# Reviewing a minibinder against the sheet face of a bacterial thioesterase

The binder covers a surface of this bacterial thioesterase built mostly from β-strands, where hydrophobic side chains lie among lysines, glutamates and other polar residues. It is a 65-residue minibinder that meets the sheet with an N-terminal loop and two helices.

Target sequence: MNNEEMKAYLQSIIARTPFAASLGAEVLSISPGNVELCIPVVPEKVHQHHGFVHGAVIGFVADSACAWAAGSVAGDVVTSEYKLNLLAPATGEKIIGVGSVIKASSRSVVSKAEIYSERANERKLVAFAVATIMKVETK

Starting binder: HVYVGGLELDDPDEMETVQLAQSEMNRVVTQGFLDDGYSEQEAKAMTREIMRRNFGAELVDDFLQ

A model of the two together, with the target as the first chain:
């Protein structure tokens, strides 16, 4: 499966996942071990009461970026755990998740996610995550 | 035990993975603070504190020496 086929496949899964679809999640790019996704900031959907993007939305971006990067090299995967570090308030017009594989092993993949808020094509790092993603055994 | 995504430190292969994760977090988060206008000294100190929460103080202090 080439990068464009992988992107189309992941985008179709997002479209059939009510939570991801409700957030307007999109795949910007995907290649073996790397993914970039975004969510538009629609305040009435994603903001918490102080006017920042809710940490749970940041968590969705982190988990998805980690798992989708891992899935691009390992096939079927499930998140075992991740740890999210909220580094700055998330504002701006889009939330960008950049997922990368750190190390793939026989049973698991460790991935990172860099989460940015974007305004006027400027990105600011607002969160960082490391996750353990478990491979689902095939055959 | 100190875990990074469920990894156990007494396995040498998992220790290598922890060190790779520490390297990536140190690089990315420090640069994020630098981009925000913090000095190098400030960015490194803030990054170290976040890493200590993620990996445990002893492991981070060893890695960042």
């Amino acid at each position: 499966m080439n990068n464009e086929e992988m992107k189309a496949y992941l985008q179709s899964i997002i479209a059939r996942t009510p939570f991801a679809a409700s957030l307007g999640a999109e795949v910007l790019s995907i290649s073996p071990g790397n993914v970039e996704l975004c969510i538009p900031v629609v305040p009435e959907k994603v903001h918490q009461h102080h006017g920042f993007v809710h940490g749970a939305v940041i968590g969705f971006v982190a988990d998805s970026a980690c798992a989708w990067a891992a899935g691009s090299v390992a096939g079927d995967v499930v998140t075992s755990e991740y740890k999210l570090n909220l580094l700055a308030p998330a504002t701006g017009e889009k939330i960008i998740g950049v997922g990368s594989v750190i190390k793939a092993s026989s049973r698991s993949v460790v991935s990172k996610a860099e989460i940015y808020s974007e305004r006027a094509n400027e990105r600011k790092l607002v969160a960082f995550a490391v996750a353990t993603i478990m491979k689902v055994e095939t055959k | 035990h100190v875990y990074v995504g469920g990894l156990e430190l007494d396995d040498p292969d998992e220790m290598e993975t922890v060190q790779l994760a520490q390297s990536e977090m140190n690089r990315v988060v420090t640069q994020g603070f630098l981009d925000d206008g913090y000095s190098e000294q400030e960015a490194k100190a803030m990054t170290r504190e976040i890493m200590r929460r993620n990996f445990g103080a002893e492991l981070v202090d060893d890695f960042l020496q």

All structures and binding outcomes here are computational predictions, and none has been measured. Each step makes substitutions in the baseline, the best binder so far, and is compared with it.

## The loop and the hydrophobic face of the sheet

The first step, G5L, is computed to be favorable. Binder Gly5 offers only backbone hydrogen bonds, to target Glu81 and Thr132. Leucine keeps the bond to Thr132, gives up the other and rests its side chain on target Val130. Covering that nonpolar surface probably accounts for the gain, and G5L enters the baseline.

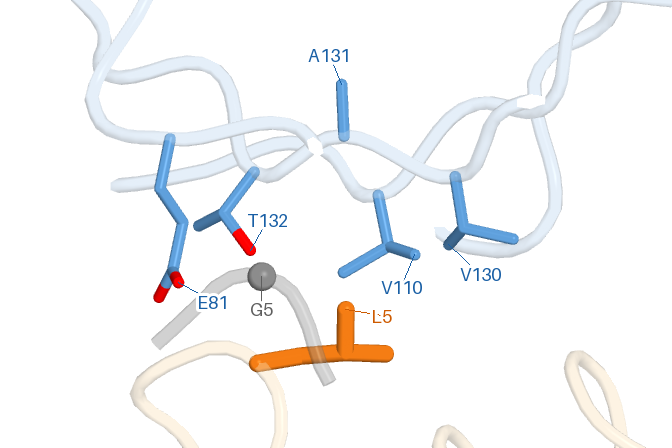
G5L, with the old residue in gray, the new side chain in orange and target residues including Glu81, Val130 and Thr132 in blue. Here and below, any dashes link polar atoms that lie close in one sampled model; some don't hold up in repeat predictions, and the text doesn't count them.

With L5I, L20M and N54Y together, predicted affinity decreases, so the baseline stands. Binder Ile5 and Met20 retain their predecessors' contacts, the latter with target Ile102. Binder Tyr54 trades a hydrogen bond to target Asn85 for bonds to the backbone of Lys83 and Val130, and lies against all three. More contacts evidently need not mean a better design, though no single substitution can be blamed.

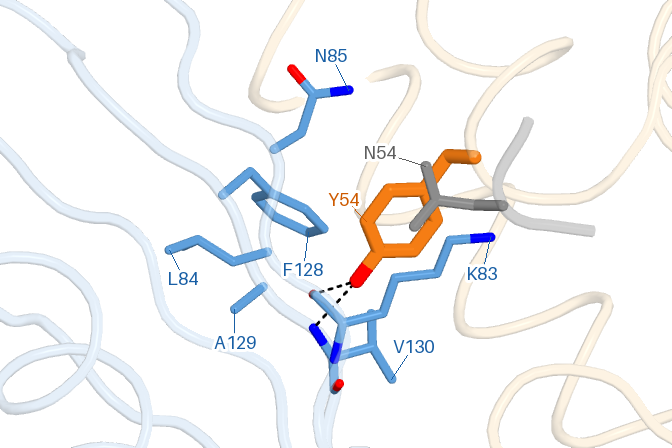
N54Y beside target Lys83, Asn85 and Val130.

V29I leaves computed binding about level and is not kept. Both valine and isoleucine sit against target Leu87 and Phe128, so the extra carbon seems to fit without adding anything useful.

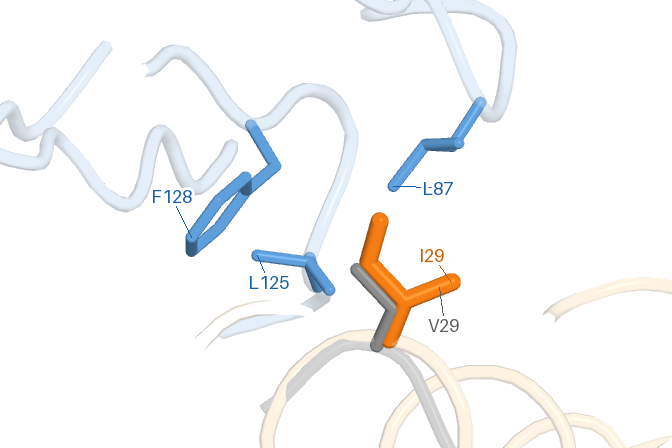
V29I with target Leu87, Leu125 and Phe128.

The pair A21Y and V28T ranks far lower, and the complex can no longer be modelled with confidence. In the baseline, binder Ala21 just reaches target Ile102 and Val130, while binder Val28 nestles against target Glu114, Leu125 and Phe128. Tyrosine may be too large for the first site, or threonine's hydroxyl may suit the largely nonpolar second site poorly.

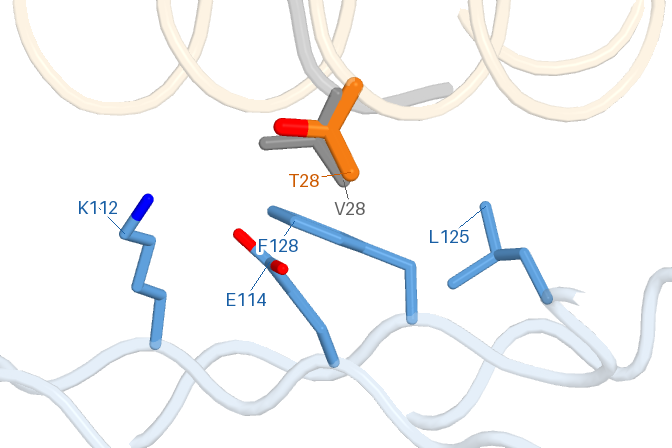
V28T near target Glu114, Leu125 and Phe128.

Combining L20V, V29D and I50S sends computed binding sharply down, with no reliable pose to inspect. The original binder residues cover target Ile102, the Leu87 and Phe128 pair, and Asn85, respectively. Burying aspartate's charge against leucine and phenylalanine is a likely cost, and the two shorter side chains may lose packing as well.

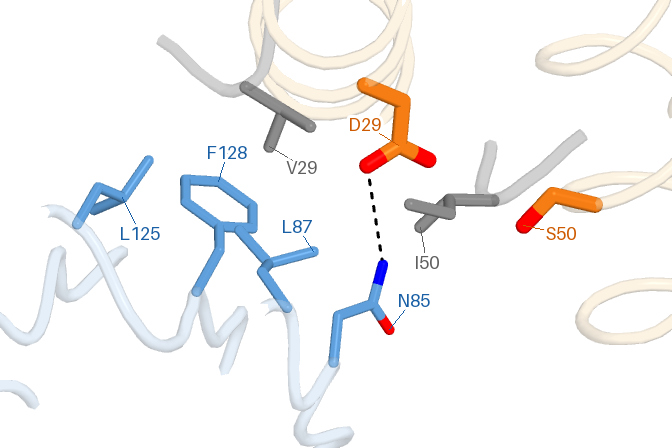
V29D and I50S with target Asn85, Leu87 and Phe128.

## The lysines and the rim of the interface

E24D makes little difference to predicted affinity, and the binder keeps Glu24. Aspartate preserves both the packing and the salt bridge with target Lys112, which suggests that this flexible lysine can reach an acid of either length.

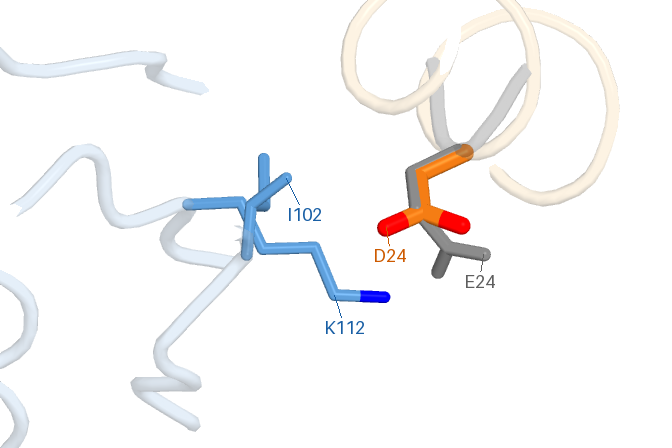
E24D beside target Ile102 and Lys112.

G32E with R53Y underperforms in silico. Binder Gly32 only grazes target Leu125, whereas glutamate leans on it and pairs with target Lys124. Binder Tyr53 loses arginine's faint contact with target Lys83, and elsewhere binder Asp13 and Glu16 gain polar contacts with target Lys103. These mostly added contacts do not explain the decline.

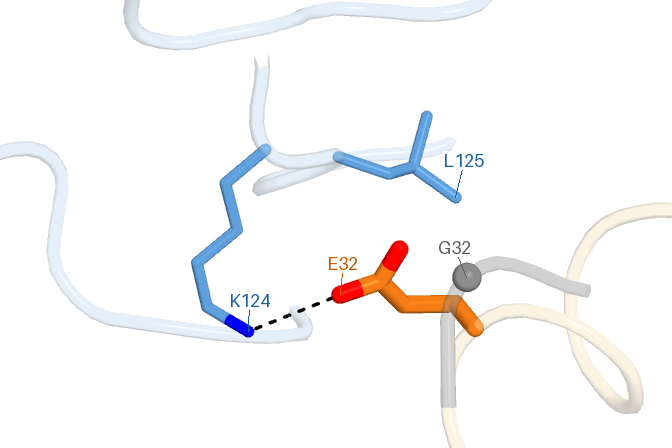
G32E next to target Lys124 and Leu125.

Predicted affinity increases with V2R and R52Q, and both join the baseline. Neither position holds a lasting target contact before or after. Elsewhere, binder Glu16 gains a salt bridge to target Lys103, and binder Glu24 and Ile50 settle against target Ile102 and Leu87, respectively. The benefit may come indirectly from a small shift in how the binder sits.

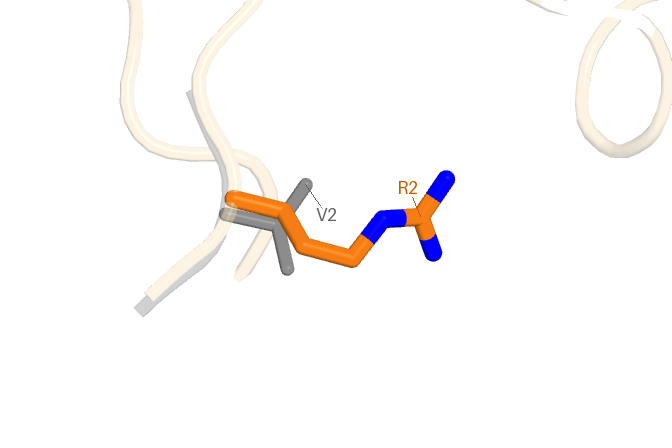
V2R, with no target residue near enough to draw.

## The helix faces against the sheet

The set D13Q, L20V and V29F is computed to be strongly unfavorable and yields no trustworthy pose. Beforehand, binder Asp13 brushes target Lys103, binder Leu20 covers target Ile102, and binder Val29 meets target Leu87 and Phe128. Phenylalanine may overfill a site that accepts isoleucine. However, L20V now appears in two severe losses, so shortening that side chain is also suspect.

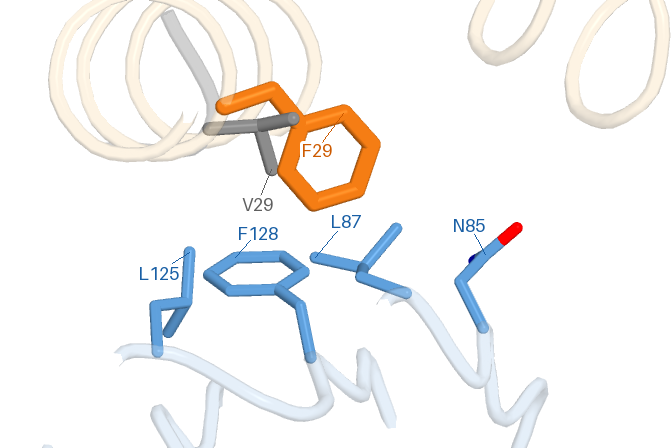
V29F among target Asn85, Leu87, Leu125 and Phe128.

Computed binding goes down steeply with E16S and E24R, and the binder's placement becomes uncertain. The two binder glutamates form salt bridges in the baseline, to target Lys103 and Lys112. Serine removes one charge and arginine reverses the other, plausibly turning attraction to Lys112 into repulsion.

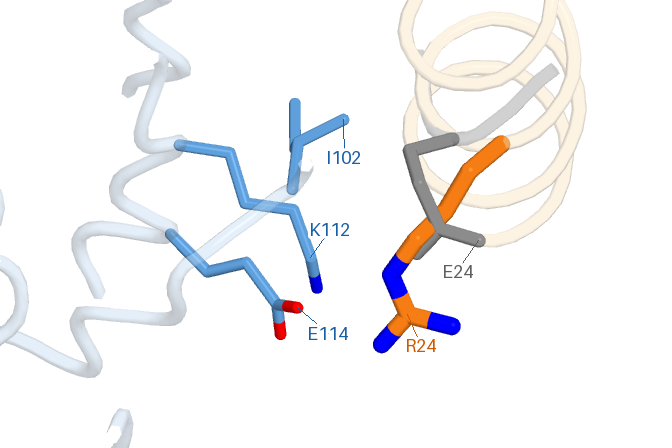
E24R laid onto the earlier design's pose, with target Ile102, Lys112 and Glu114.

A step combining L20P, A21L and I50L ranks much lower, again without a dependable model of the complex. Proline replaces the leucine on target Ile102 and is likely to disrupt the binder's first helix. Binder Leu21 adds bulk near target Ile102 and Val130, and binder Leu50 changes the shape presented to target Asn85 and Leu87. Their separate costs cannot be told apart.

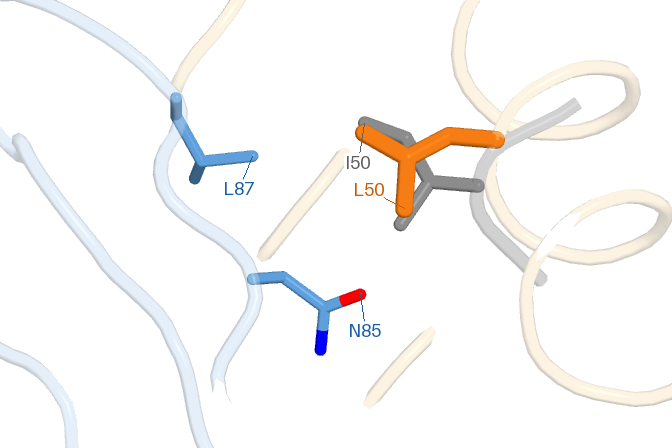
I50L superimposed on the earlier design's pose, beside target Asn85 and Leu87.

## The loop, the second helix and the periphery

Y3K with D36A outperforms the baseline in silico, and both are carried forward. Binder position 3 has no stable target contact with either side chain, and alanine loses the marginal contact between binder Asp36 and target Lys124. Binder Asn54 gains packing against target Lys83, while binder Gly6 and Arg53 lose backbone hydrogen bonds to target Glu81 and Lys83. The contacts give no clear reason for the gain.

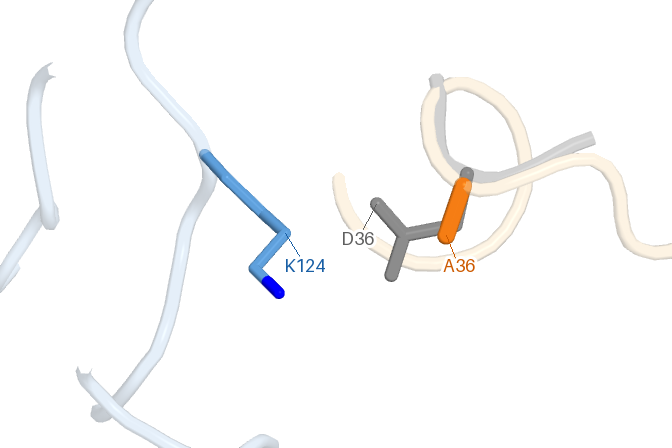
D36A near target Lys124.

Predicted affinity decreases greatly with L5I, E24D and M25Y. Binder Ile5 now only skims the target, losing leucine's packing on Val130 and its backbone bond to Thr132. Binder Asp24 keeps the bridge to target Lys112, and binder Tyr25 stays on target Phe128 while adding a hydrogen bond to target Asn85. Since E24D alone is neutral on an earlier baseline, the loosened loop or the bulky tyrosine is the likelier cause.

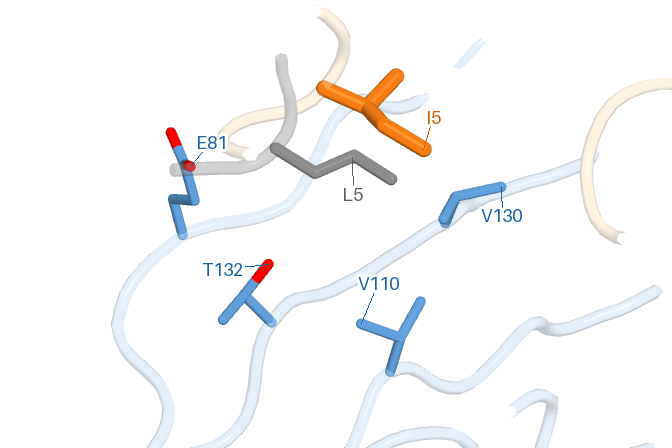
L5I with target Glu81, Val110, Val130 and Thr132.

Q41A and K44R together rank about even with the baseline and are set aside. Both lie in the binder's second helix and have no persistent target contact in either form. Binder Ile50 slips off target Leu87 at no evident cost.

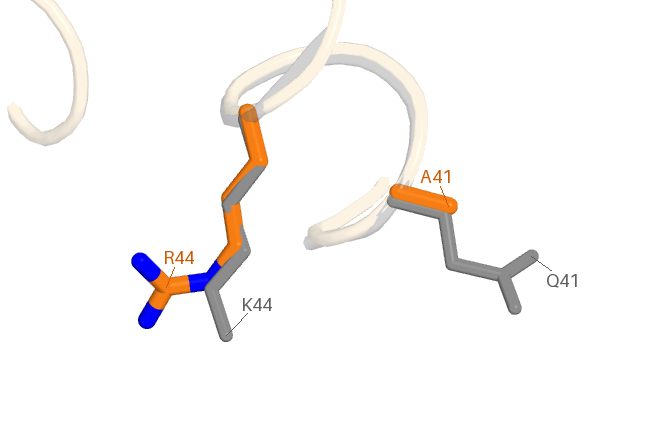
Q41A and K44R, with no target residue within drawing range.

Q41A alone also leaves predicted affinity essentially unchanged and is not adopted. Neither glutamine nor alanine engages the target, so the previous result is unlikely to hide two large opposing effects.

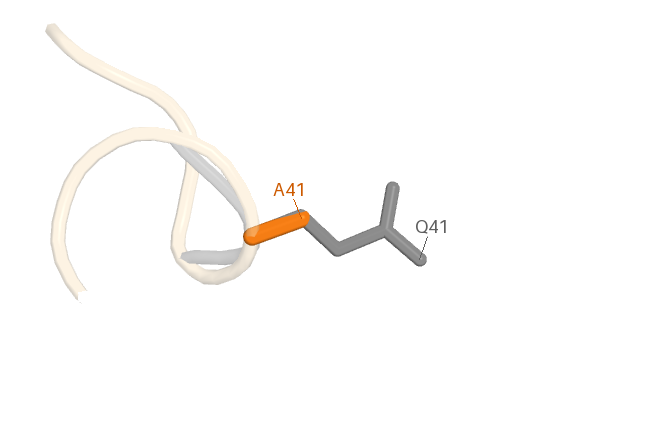
Q41A, with no target residue close enough to show.

With L5F, D13E and R53S, computed binding holds roughly steady, and the baseline stays. Binder Phe5 preserves the contacts with target Val130 and Thr132 and also reaches target Lys83. Binder Glu13, like aspartate, scarcely meets target Lys103. Binder Ser53 hydrogen-bonds to target Lys83 where arginine has no steady partner, while binder Asn54 loses its packing there. An aromatic ring appears tolerable at binder position 5, at least in this combination.

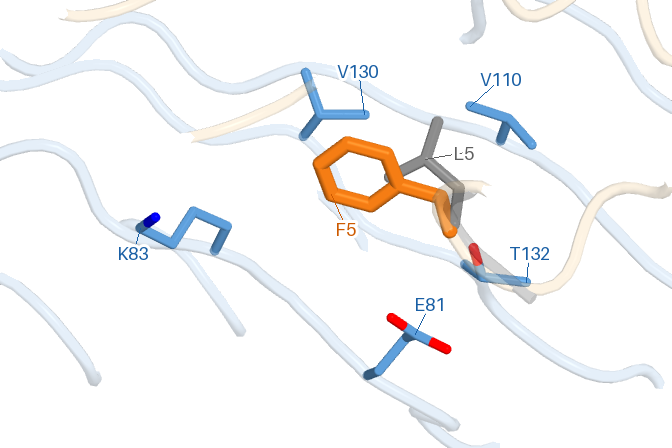
L5F beside target Lys83, Val130 and Thr132.

E16D with F33M is computed to be about neutral and is not retained. The shorter acid loses the salt bridge to target Lys103, while methionine lies against target Leu87, which phenylalanine hardly reaches. The two effects may cancel, or both may be small.

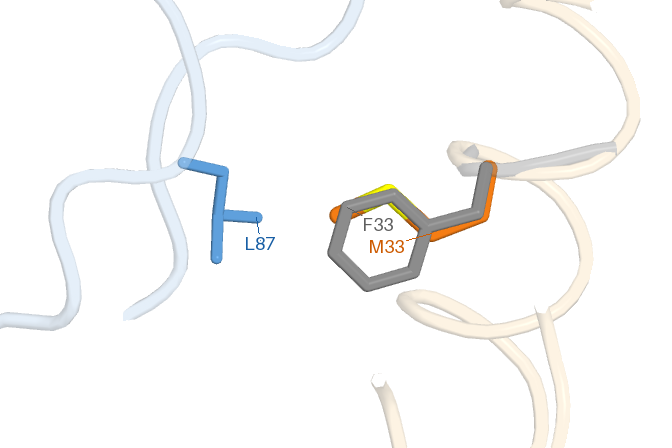
F33M next to target Leu87.

Q31R ranks much the same as the baseline and is left out. Neither side chain at this first-helix position stays in contact with the target, and the added positive charge brings no apparent benefit.

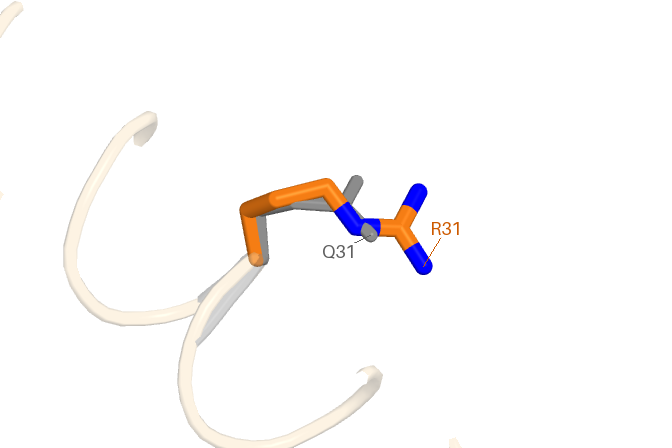
Q31R, with no target residue near enough to appear.

Computed binding goes up with E8D, Q22M and E40K, and all three enter the baseline. They lie in the binder's loop, first helix and second helix, respectively, and none has a steady target contact before or after. Binder Ile50 loses its contact with target Leu87, which leaves the improvement unexplained.

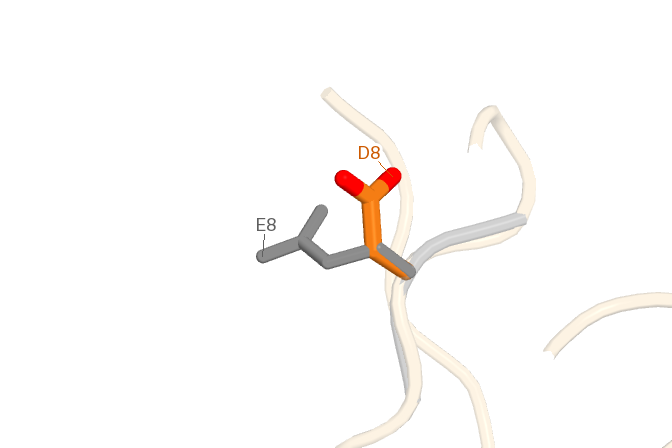
E8D, with no target residue close enough to draw.

## The whole interface

The best design carries V2R, Y3K, G5L, E8D, Q22M, D36A, E40K and R52Q. It ranks far higher than the starting binder, and its interface is predicted with confidence.

Final binder: HRKVLGLDLDDPDEMETVQLAMSEMNRVVTQGFLDAGYSKQEAKAMTREIMQRNFGAELVDDFLQ

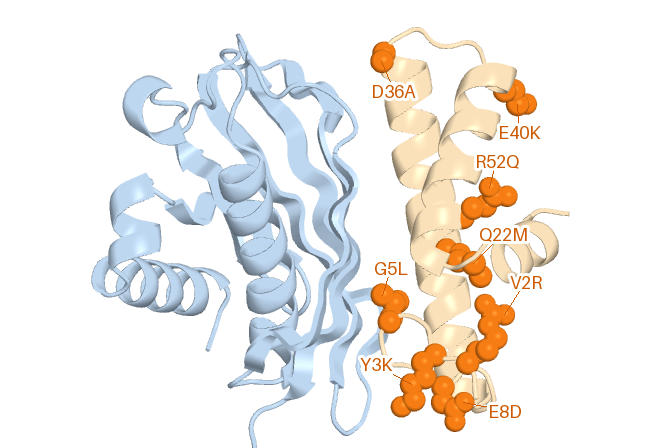
The final complex, with the target in pale blue, the binder in pale orange and side chains that differ from the start as orange spheres.

The predictions favor a hydrophobic side chain at binder position 5 that covers target Val130 while the backbone bonds to target Thr132. Leucine there is the only gain traced to a single substitution. Phenylalanine seems acceptable, whereas isoleucine appears only in combinations that rank lower. The other retained substitutions lie outside the steady contacts and are supported only as groups.

The binder's first helix carries most of the modelled interface. Its Thr17 lies on target Lys103 and Val110, its Leu20 on target Ile102, and its Met25, Val28 and Val29 around target Phe128. The predictions favor moderately sized nonpolar side chains over Ile102 and Phe128, with valine or isoleucine at binder position 29 and a small residue retained at 21. An acid of either length at binder position 24 pairs with target Lys112, and binder Glu16 reaches target Lys103, although that bridge may be dispensable. From the second helix, binder Ile50 and Asn54 supply packing and a hydrogen bond at target Asn85.

The warnings all come from combined substitutions and remain inferences. On the binder, the predictions argue against proline or valine at position 20, bulk at 21, positive charge at 24, tyrosine at 25 or 54, a polar group at 28, and an acid or aromatic ring at 29. They favor preserving the close nonpolar fit to the sheet and the acid facing target Lys112.